The target is GTP cyclohydrolase I from Lactobacillaceae.

Target sequence: MFQAGYGRYATYGVIAVLPGEIIDSIWHIIDRNLQGVVPLQNMLNFNLGEKEGKLTITFTEADNAAIKITFDLPYSWNEEFPKEVLAYDDGRSQTILLPSEAS

Starting minibinder: LNLPGRVPLRLALVLGEARRYIEDDSDAPEAEKRGFADRVERAWMAGDWRRVRREALRMLRKHRDGARMRRILRRLEAQ

In silico complex, binder last:
Amino acid sequence: MFQAGYGRYATYGVIAVLPGEIIDSIWHIIDRNLQGVVPLQNMLNFNLGEKEGKLTITFTEADNAAIKITFDLPYSWNEEFPKEVLAYDDGRSQTILLPSEAS
Amino acid sequence: LNLPGRVPLRLALVLGEARRYIEDDSDAPEAEKRGFADRVERAWMAGDWRRVRREALRMLRKHRDGARMRRILRRLEAQ
């Protein structure tokens, strides 16, 4: 799942609330830090949080509570950032979306 | 899984920057900003990303001002 070279998308909801550099950082985490390191399912969870005023992103998977990996990013925390975003791979394309959009 | 409207990543990034500029920083009248936001949301939910792009281009060209707007416009036109 999440192999590079497939079409990648973002929803309206995501681009309304996240700067492009943070969206790009999520894809970089998938491509450089997760791929080949942990088994990736169709739906990935990314929790956005703050550590000392800076953004953190925590990767989890719904059916694997043992996998929880946190990345410290150099960007300032903004209270208006969503607390969670999802990445979904349907086998043909890959989409970053908000939890409220996955119904 | 039933996904809402979405756009290719590179276009989505430019549209997000364009939307923020149009709504937050441009000199467009408030009524035009609200109309733009509504039309973009409807087009996006219909999966009509070409219309989303056209609406953003129309607003940027009508209310063009400064280097940031021109950079966004050039990037959007390249999509």
């Amino acid at each position: 799942m999440f192999q590079a070279g497939y079409g990648r998308y973002a929803t309206y909801g995501v681009i309304a609330v996240l700067p492009g550099e943070i969206i790009d950082s999520i894809w970089h985490i998938i491509d450089r830090n997760l791929q080949g390191v942990v088994p990736l399912q169709n739906m990935l969870n990314f929790n956005l949080g703050e550590k000392e005023g800076k953004l953190t992103i925590t990767f989890t998977e719904a059916d694997n509570a043992a996998i929880k990996i946190t990345f410290d990013l150099p960007y300032s925390w903004n209270e208006e950032f969503p607390k969670e975003v999802l990445a979904y791979d349907d086998g043909r394309s890959q989409t970053i979306l908000l939890p409220s959009e996955a119904s | 899984l039933n996904l809402p409207g979405r756009v290719p990543l590179r276009l989505a990034l430019v549209l997000g920057e364009a939307r923020r500029y149009i709504e937050d920083d441009s000199d467009a009248p408030e009524a035009e900003k609200r109309g733009f936001a509504d039309r973009v949301e409807r087009a996006w939910m219909a999966g009509d990303w070409r219309r989303v792009r056209r609406e953003a281009l129309r607003m940027l060209r009508k209310h063009r001002d400064g280097a940031r707007m021109r950079r966004i416009l050039r990037r959007l036109e390249a999509q």

All structures and binding effects described here are computed, not measured.

## Variant 1: A12F

Binder A12, in helix 1, only grazes target A10 and I15. If A12F is made, the binder is predicted to bind about equally well. F12 and V7 rest on target I15, and binder G47 and W49 reach target Y12, but binder R6 and L13 lose some packing. Gains and losses may cancel, and the starting design remains the current lead.

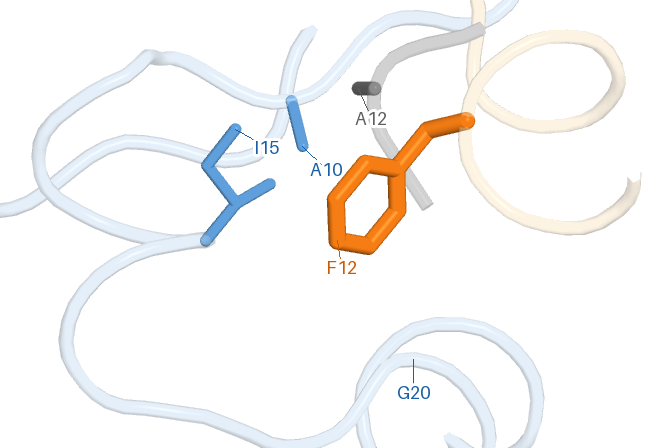
A12F, with the old side chain in gray, the new one in orange, and target A10, I15 and G20 in blue. In every panel, a dashed line is a polar contact in that particular model; only those that persist from model to model count as bonds in the text.

## Variant 2: G16R

Binder G16, in helix 1, brushes target I15. Under G16R, the modelled interface becomes weaker. No reliable pose emerges, possibly because a long arginine lacks room where the helix approaches the target.

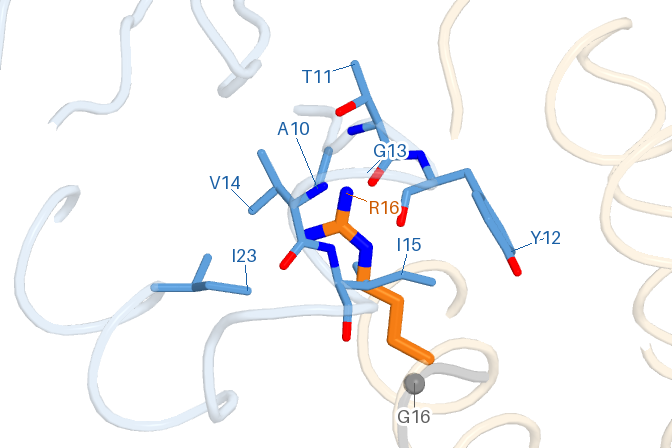
G16R overlaid on the current lead's pose, with target Y12, I15 and I23.

## Variant 3: L13F

In helix 1, binder L13 lies against target G20 and I23. For the L13F variant, predicted affinity declines. Its placement is uncertain; a rigid, wholly nonpolar ring may suit this stretch of target helix poorly.

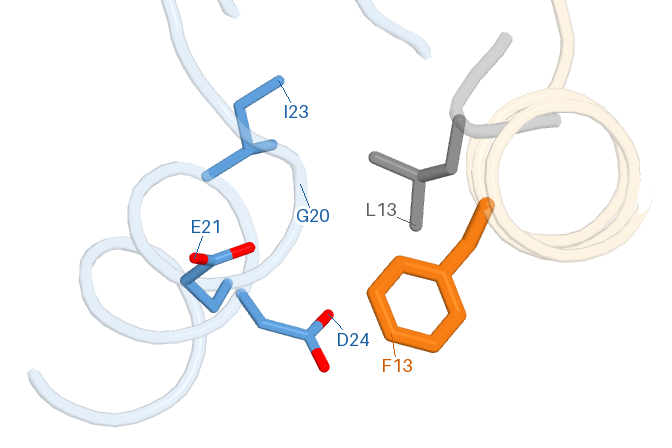
L13F with target G20, E21, I23 and D24.

## Variant 4: R20W

Binder R20, further along helix 1, skims target I15, L18, P19 and G20. Against the current lead, R20W is computed to bind more weakly. The complex is poorly defined. Tryptophan may be too bulky and inflexible beside this target loop.

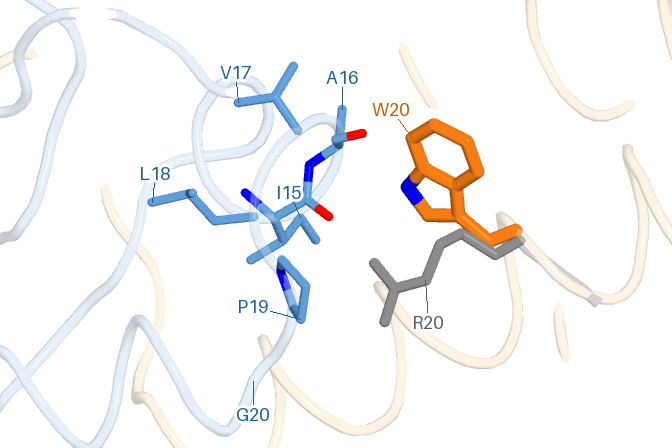
R20W overlaid on the current lead's pose, with target I15 through G20.

## Variant 5: L1F+V7M+G16D

The binder's terminal L1 contacts target Y88 and A102, its strand residue V7 shares a backbone hydrogen bond with target A10, and its G16 grazes target I15. Carrying L1F+V7M+G16D, the binder is expected to attach about as firmly.

F1 adds target M43 and L97, M7 keeps the backbone bond and reaches target I15, and D16 brushes target G20. Binder L13 loses target I23 and binder R19 loses target Y12, which may offset the gains. The mutations are not kept.

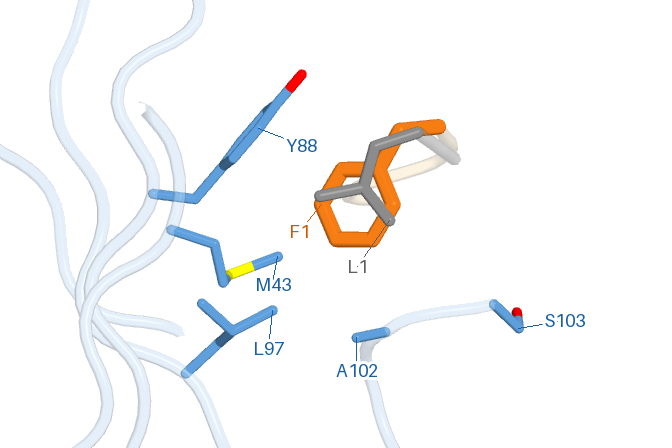
L1F with target M43, Y88, L97 and A102.

## Variant 6: G5F+L9R+L15K

Binder loop residue G5 lightly touches target T11 and Y12. In helix 1, L9 bonds backbone to backbone with target R8 and nestles against R8 and W27, while L15 has no consistent contact. G5F+L9R+L15K is expected to weaken the complex. No dependable pose is found. A positive charge beside target R8 could be unfavorable, though no mutation is isolated.

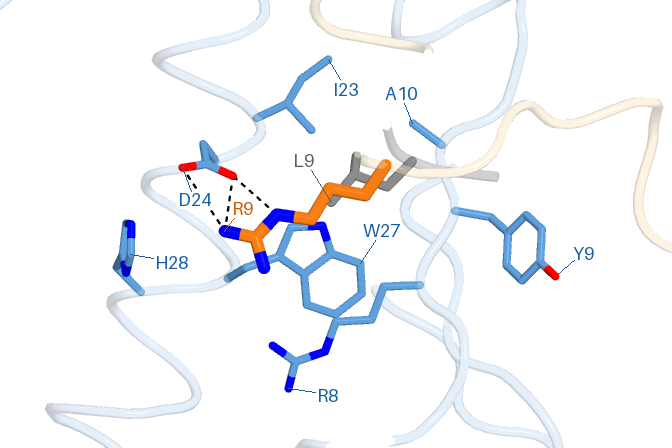
L9R with target R8, D24 and W27.

## Variant 7: L3A+G5L+V40L

In the binder's opening loop, L3 leans on target Y88 and G5 skims target T11 and Y12; V40, in helix 2, also grazes that Y12. With L3A+G5L+V40L, the binder is predicted to bind worse. Its position is unresolved, so lost packing, a stiffer loop and crowding all remain possible causes.

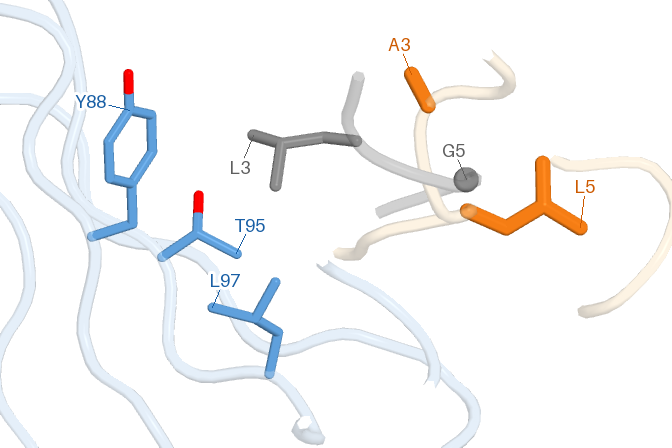
G5L and L3A with target Y88, T95 and L97.

## Variant 8: P4Y

Binder loop residue P4 sits against target T11 and E101. Under P4Y, the interface is predicted to weaken. The new contacts are uncertain, but proline may hold the loop in a shape that tyrosine cannot maintain.

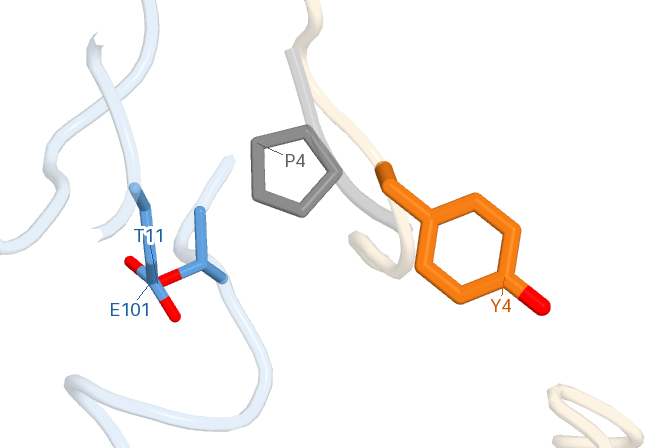
P4Y with target T11 and E101.

## Variant 9: R6I+L9Y+A12M

Binder strand residue R6 lies across target Y9, T11 and T95 and hydrogen-bonds to S93 and T95. Binder L9 contacts target R8 and W27, and binder A12 brushes target A10 and I15. For R6I+L9Y+A12M, computed affinity declines. No clear pose results. Isoleucine cannot make arginine's side-chain hydrogen bonds, although either enlarged helix residue could also contribute.

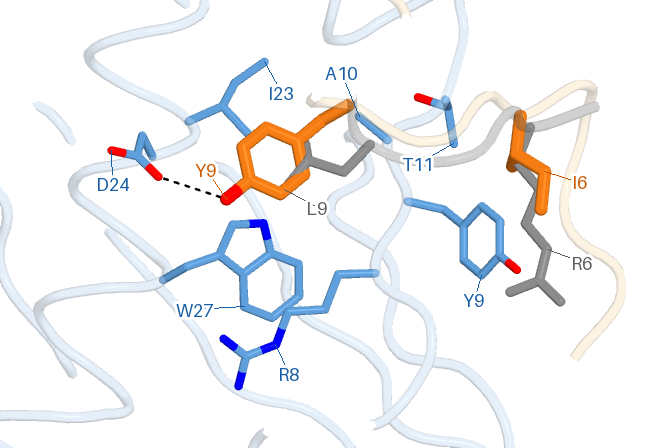
L9Y and R6I with target R8, Y9, T11 and W27.

## Variant 10: E41Y

Binder E41, in helix 2, has no lasting contact with the target. Compared with the current lead, E41Y is predicted to bind far more strongly. Y41 settles against target Y12, probably burying aromatic surface that a charged glutamate covers poorly. This variant becomes the current lead.

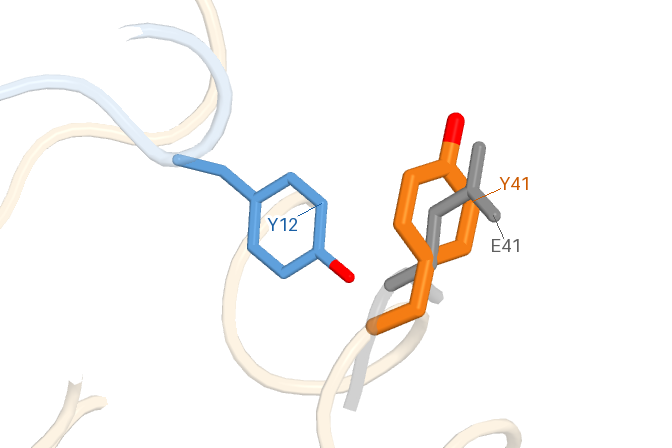
E41Y with target Y12.

## Variant 11: P8V+L13N+W49Y

In the current lead, strand residue P8 and helix 3 residue W49 both touch target Y9, while L13 meets target I23. Carrying P8V+L13N+W49Y, the binder is expected to attach far less firmly. It cannot be placed reliably. Disturbed nonpolar packing is a plausible cause, with each mutation's share unknown.

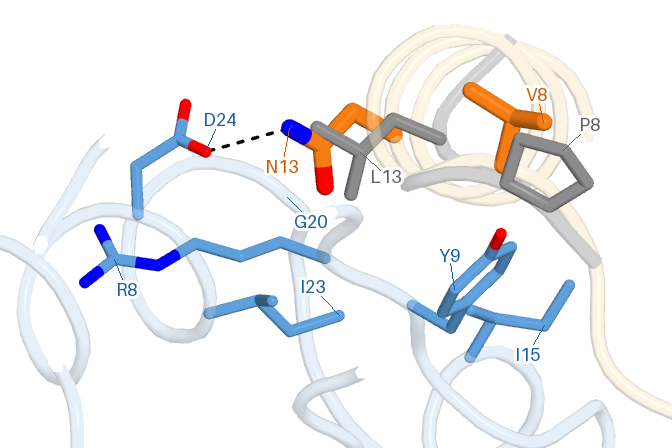
L13N and P8V with target Y9, G20, I23 and D24.

## Variant 12: L9A

Binder L9 starts helix 1, bonded to the backbone of target R8 and tucked against R8 and W27. L9A is expected to weaken the complex greatly. No trustworthy pose remains. Alanine can still form backbone bonds, so the loss probably reflects leucine's missing hydrophobic bulk.

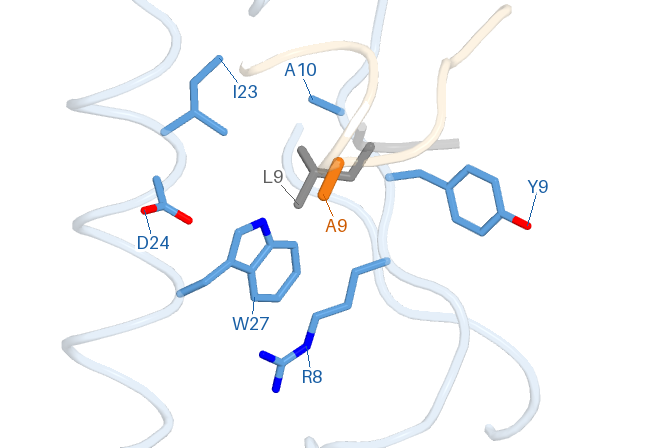
L9A with target R8, I23 and W27.

## Variant 13: V7A

Binder V7 pairs with target A10 through the backbone. If V7A is made, the binder is predicted to bind better. A7 preserves that bond, while binder A12 loses its packing against target I15. These contacts do not explain the gain. V7A joins E41Y in the current lead.

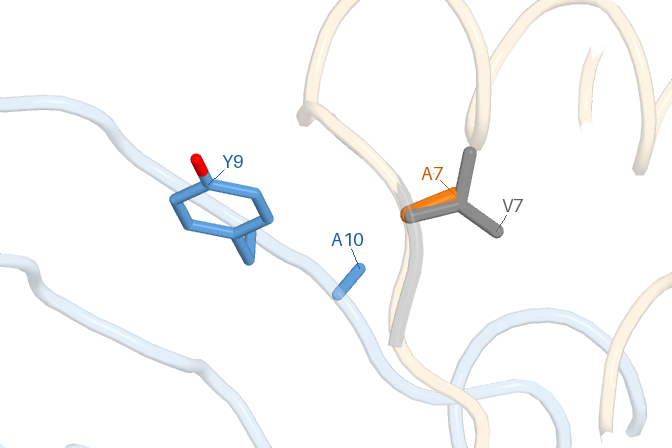
V7A with target Y9 and A10.

## Variant 14: L13H+R19I+E23I

Along binder helix 1, L13 touches target I23, R19 rests on target Y12, and E23 has no stable target partner. Under L13H+R19I+E23I, the modelled interface becomes much stronger.

H13 fits against target G20, I23 and D24 and hydrogen-bonds to that aspartate, which loses its salt bridge with binder R10. Binder I19 only grazes target Y12 and I15, and binder I23 makes no steady contact. Binder R20 now lies against target A16, L18 and P19. Histidine's mix of packing and polar bonding may help, but its effect is not separated from the others. All three mutations enter the current lead.

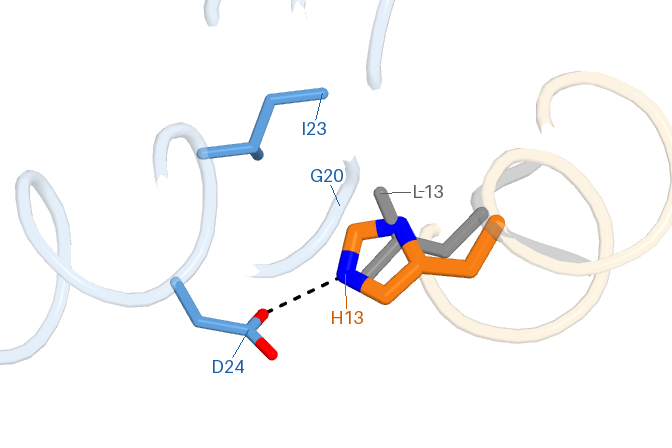
L13H with target G20, I23 and D24.

## Variant 15: A12V

Binder A12 makes only glancing contact with target A10 and I15. For the A12V variant, predicted affinity falls sharply. V12 presses on target I15 and I23, and binder L3 reaches target L97. Binder H13 gains a bond to the backbone of target G20 but loses I23, and binder R6 loses target T11.

Since phenylalanine is tolerated here in the starting design, size alone is an unlikely explanation. Valine's branching near the backbone may strain or shift the helix.

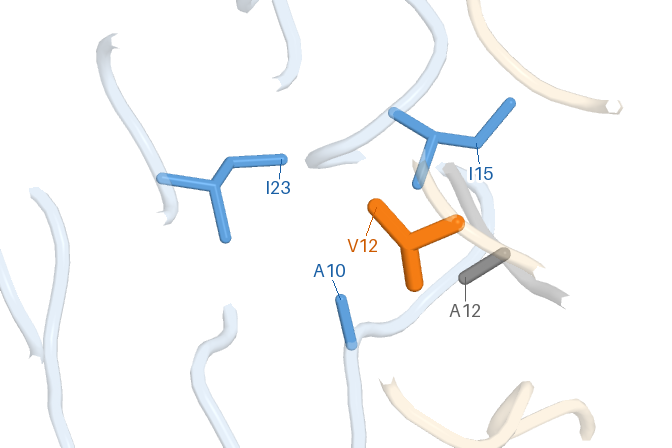
A12V with target A10, I15 and I23.

## Variant 16: R6Q

Binder R6 spans target Y9, T11 and T95, with hydrogen bonds to S93 and T95. Against the current lead, R6Q is computed to bind far more weakly. Q6 retains target Y9 and the T95 bond but loses the rest. Binder L3 gains target L97, and binder R10 regains its salt bridge with target D24, apparently too little to replace arginine's reach and bonding.

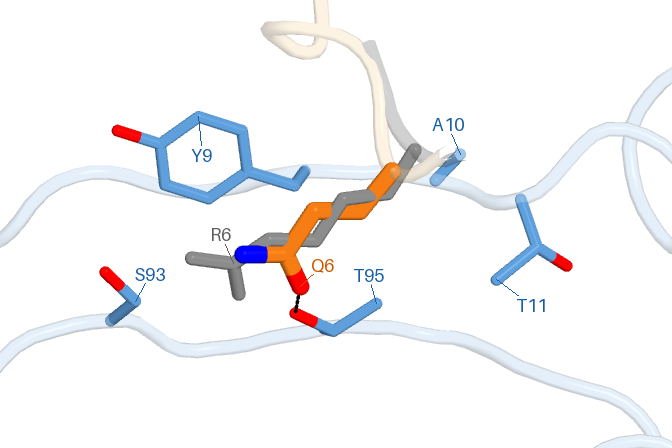
R6Q with target Y9, T11, S93 and T95.

## Variant 17: H13G

Binder H13 contacts target G20 and I23 and hydrogen-bonds to target D24. Carrying H13G, the binder is predicted to attach much less firmly. G13 holds no steady contact, suggesting that the side chain matters, though glycine may also destabilize the helix.

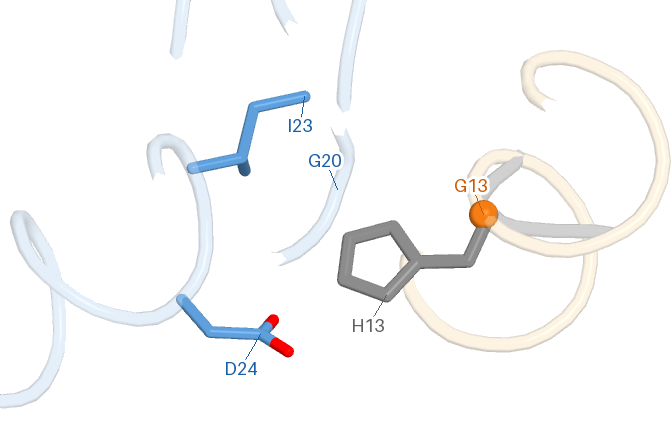
H13G with target G20, I23 and D24.

## Variant 18: L9D+H13M+W44T

Binder L9 meets target R8 and W27, and binder H13 meets target G20, I23 and D24. In helix 2, W44 covers target T11, Y12 and I15. L9D+H13M+W44T is expected to weaken the complex severely. No convincing pose forms. Charge at a nonpolar contact, a lost hydrogen bond and a missing aromatic ring could each contribute.

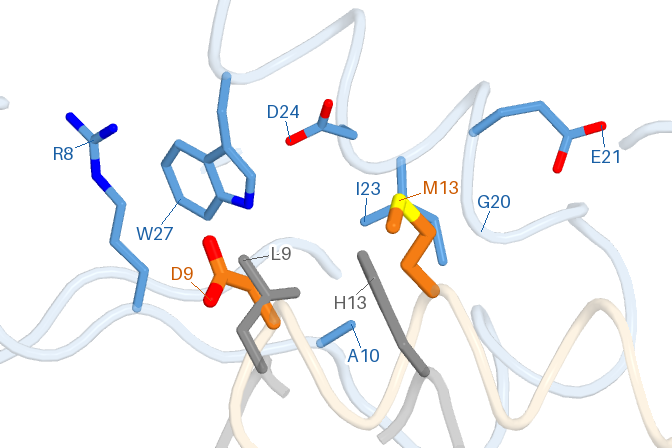
L9D and H13M with target R8, G20, I23, D24 and W27.

## Final design

The best design overall is variant 14, which carries V7A+L13H+R19I+E23I+E41Y. Its interface is modelled with confidence, and it is predicted to bind far better than the start.

Final sequence: LNLPGRAPLRLAHVLGEAIRYIIDDSDAPEAEKRGFADRVYRAWMAGDWRRVRREALRMLRKHRDGARMRRILRRLEAQ

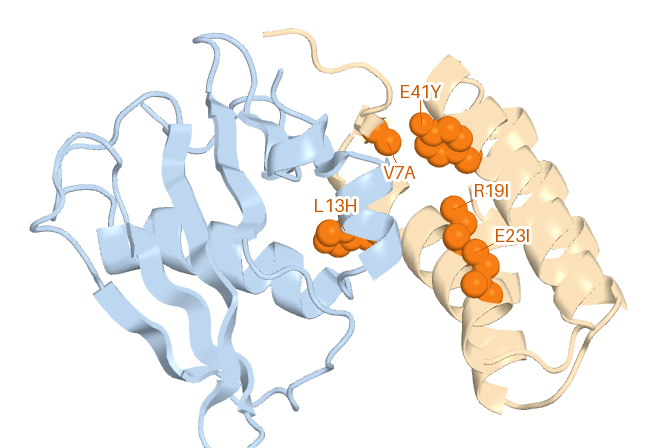
The final complex, with the target pale blue, the binder pale orange and the mutated side chains as orange spheres.

## What the target wants

The predictions favor backbone pairing from binder positions 5, 7 and 9 to target Y12, A10 and R8, respectively, with alanine preferred over valine at 7. Alongside this, they favor a long hydrogen-bond donor at 6, where arginine reaches target S93 and T95, and a leucine-sized hydrophobic group at 9 against target W27.

Aromatic side chains at binder 41 and 44 cover target Y12, although only Y41 is tested alone. At binder 13, the favored design has a histidine that both packs against the target helix and bonds to its D24. Binder R20 bonds to the backbone of target I15 and L18, while binder L1 and L3 cover target Y88.

On the binder, the predictions argue against shortening the side chains at 6, 9 or 13, and against tyrosine at 4, valine at 12, phenylalanine at 13, arginine at 16 and tryptophan at 20. Added packing brings no assured gain in predicted binding when it displaces existing contacts.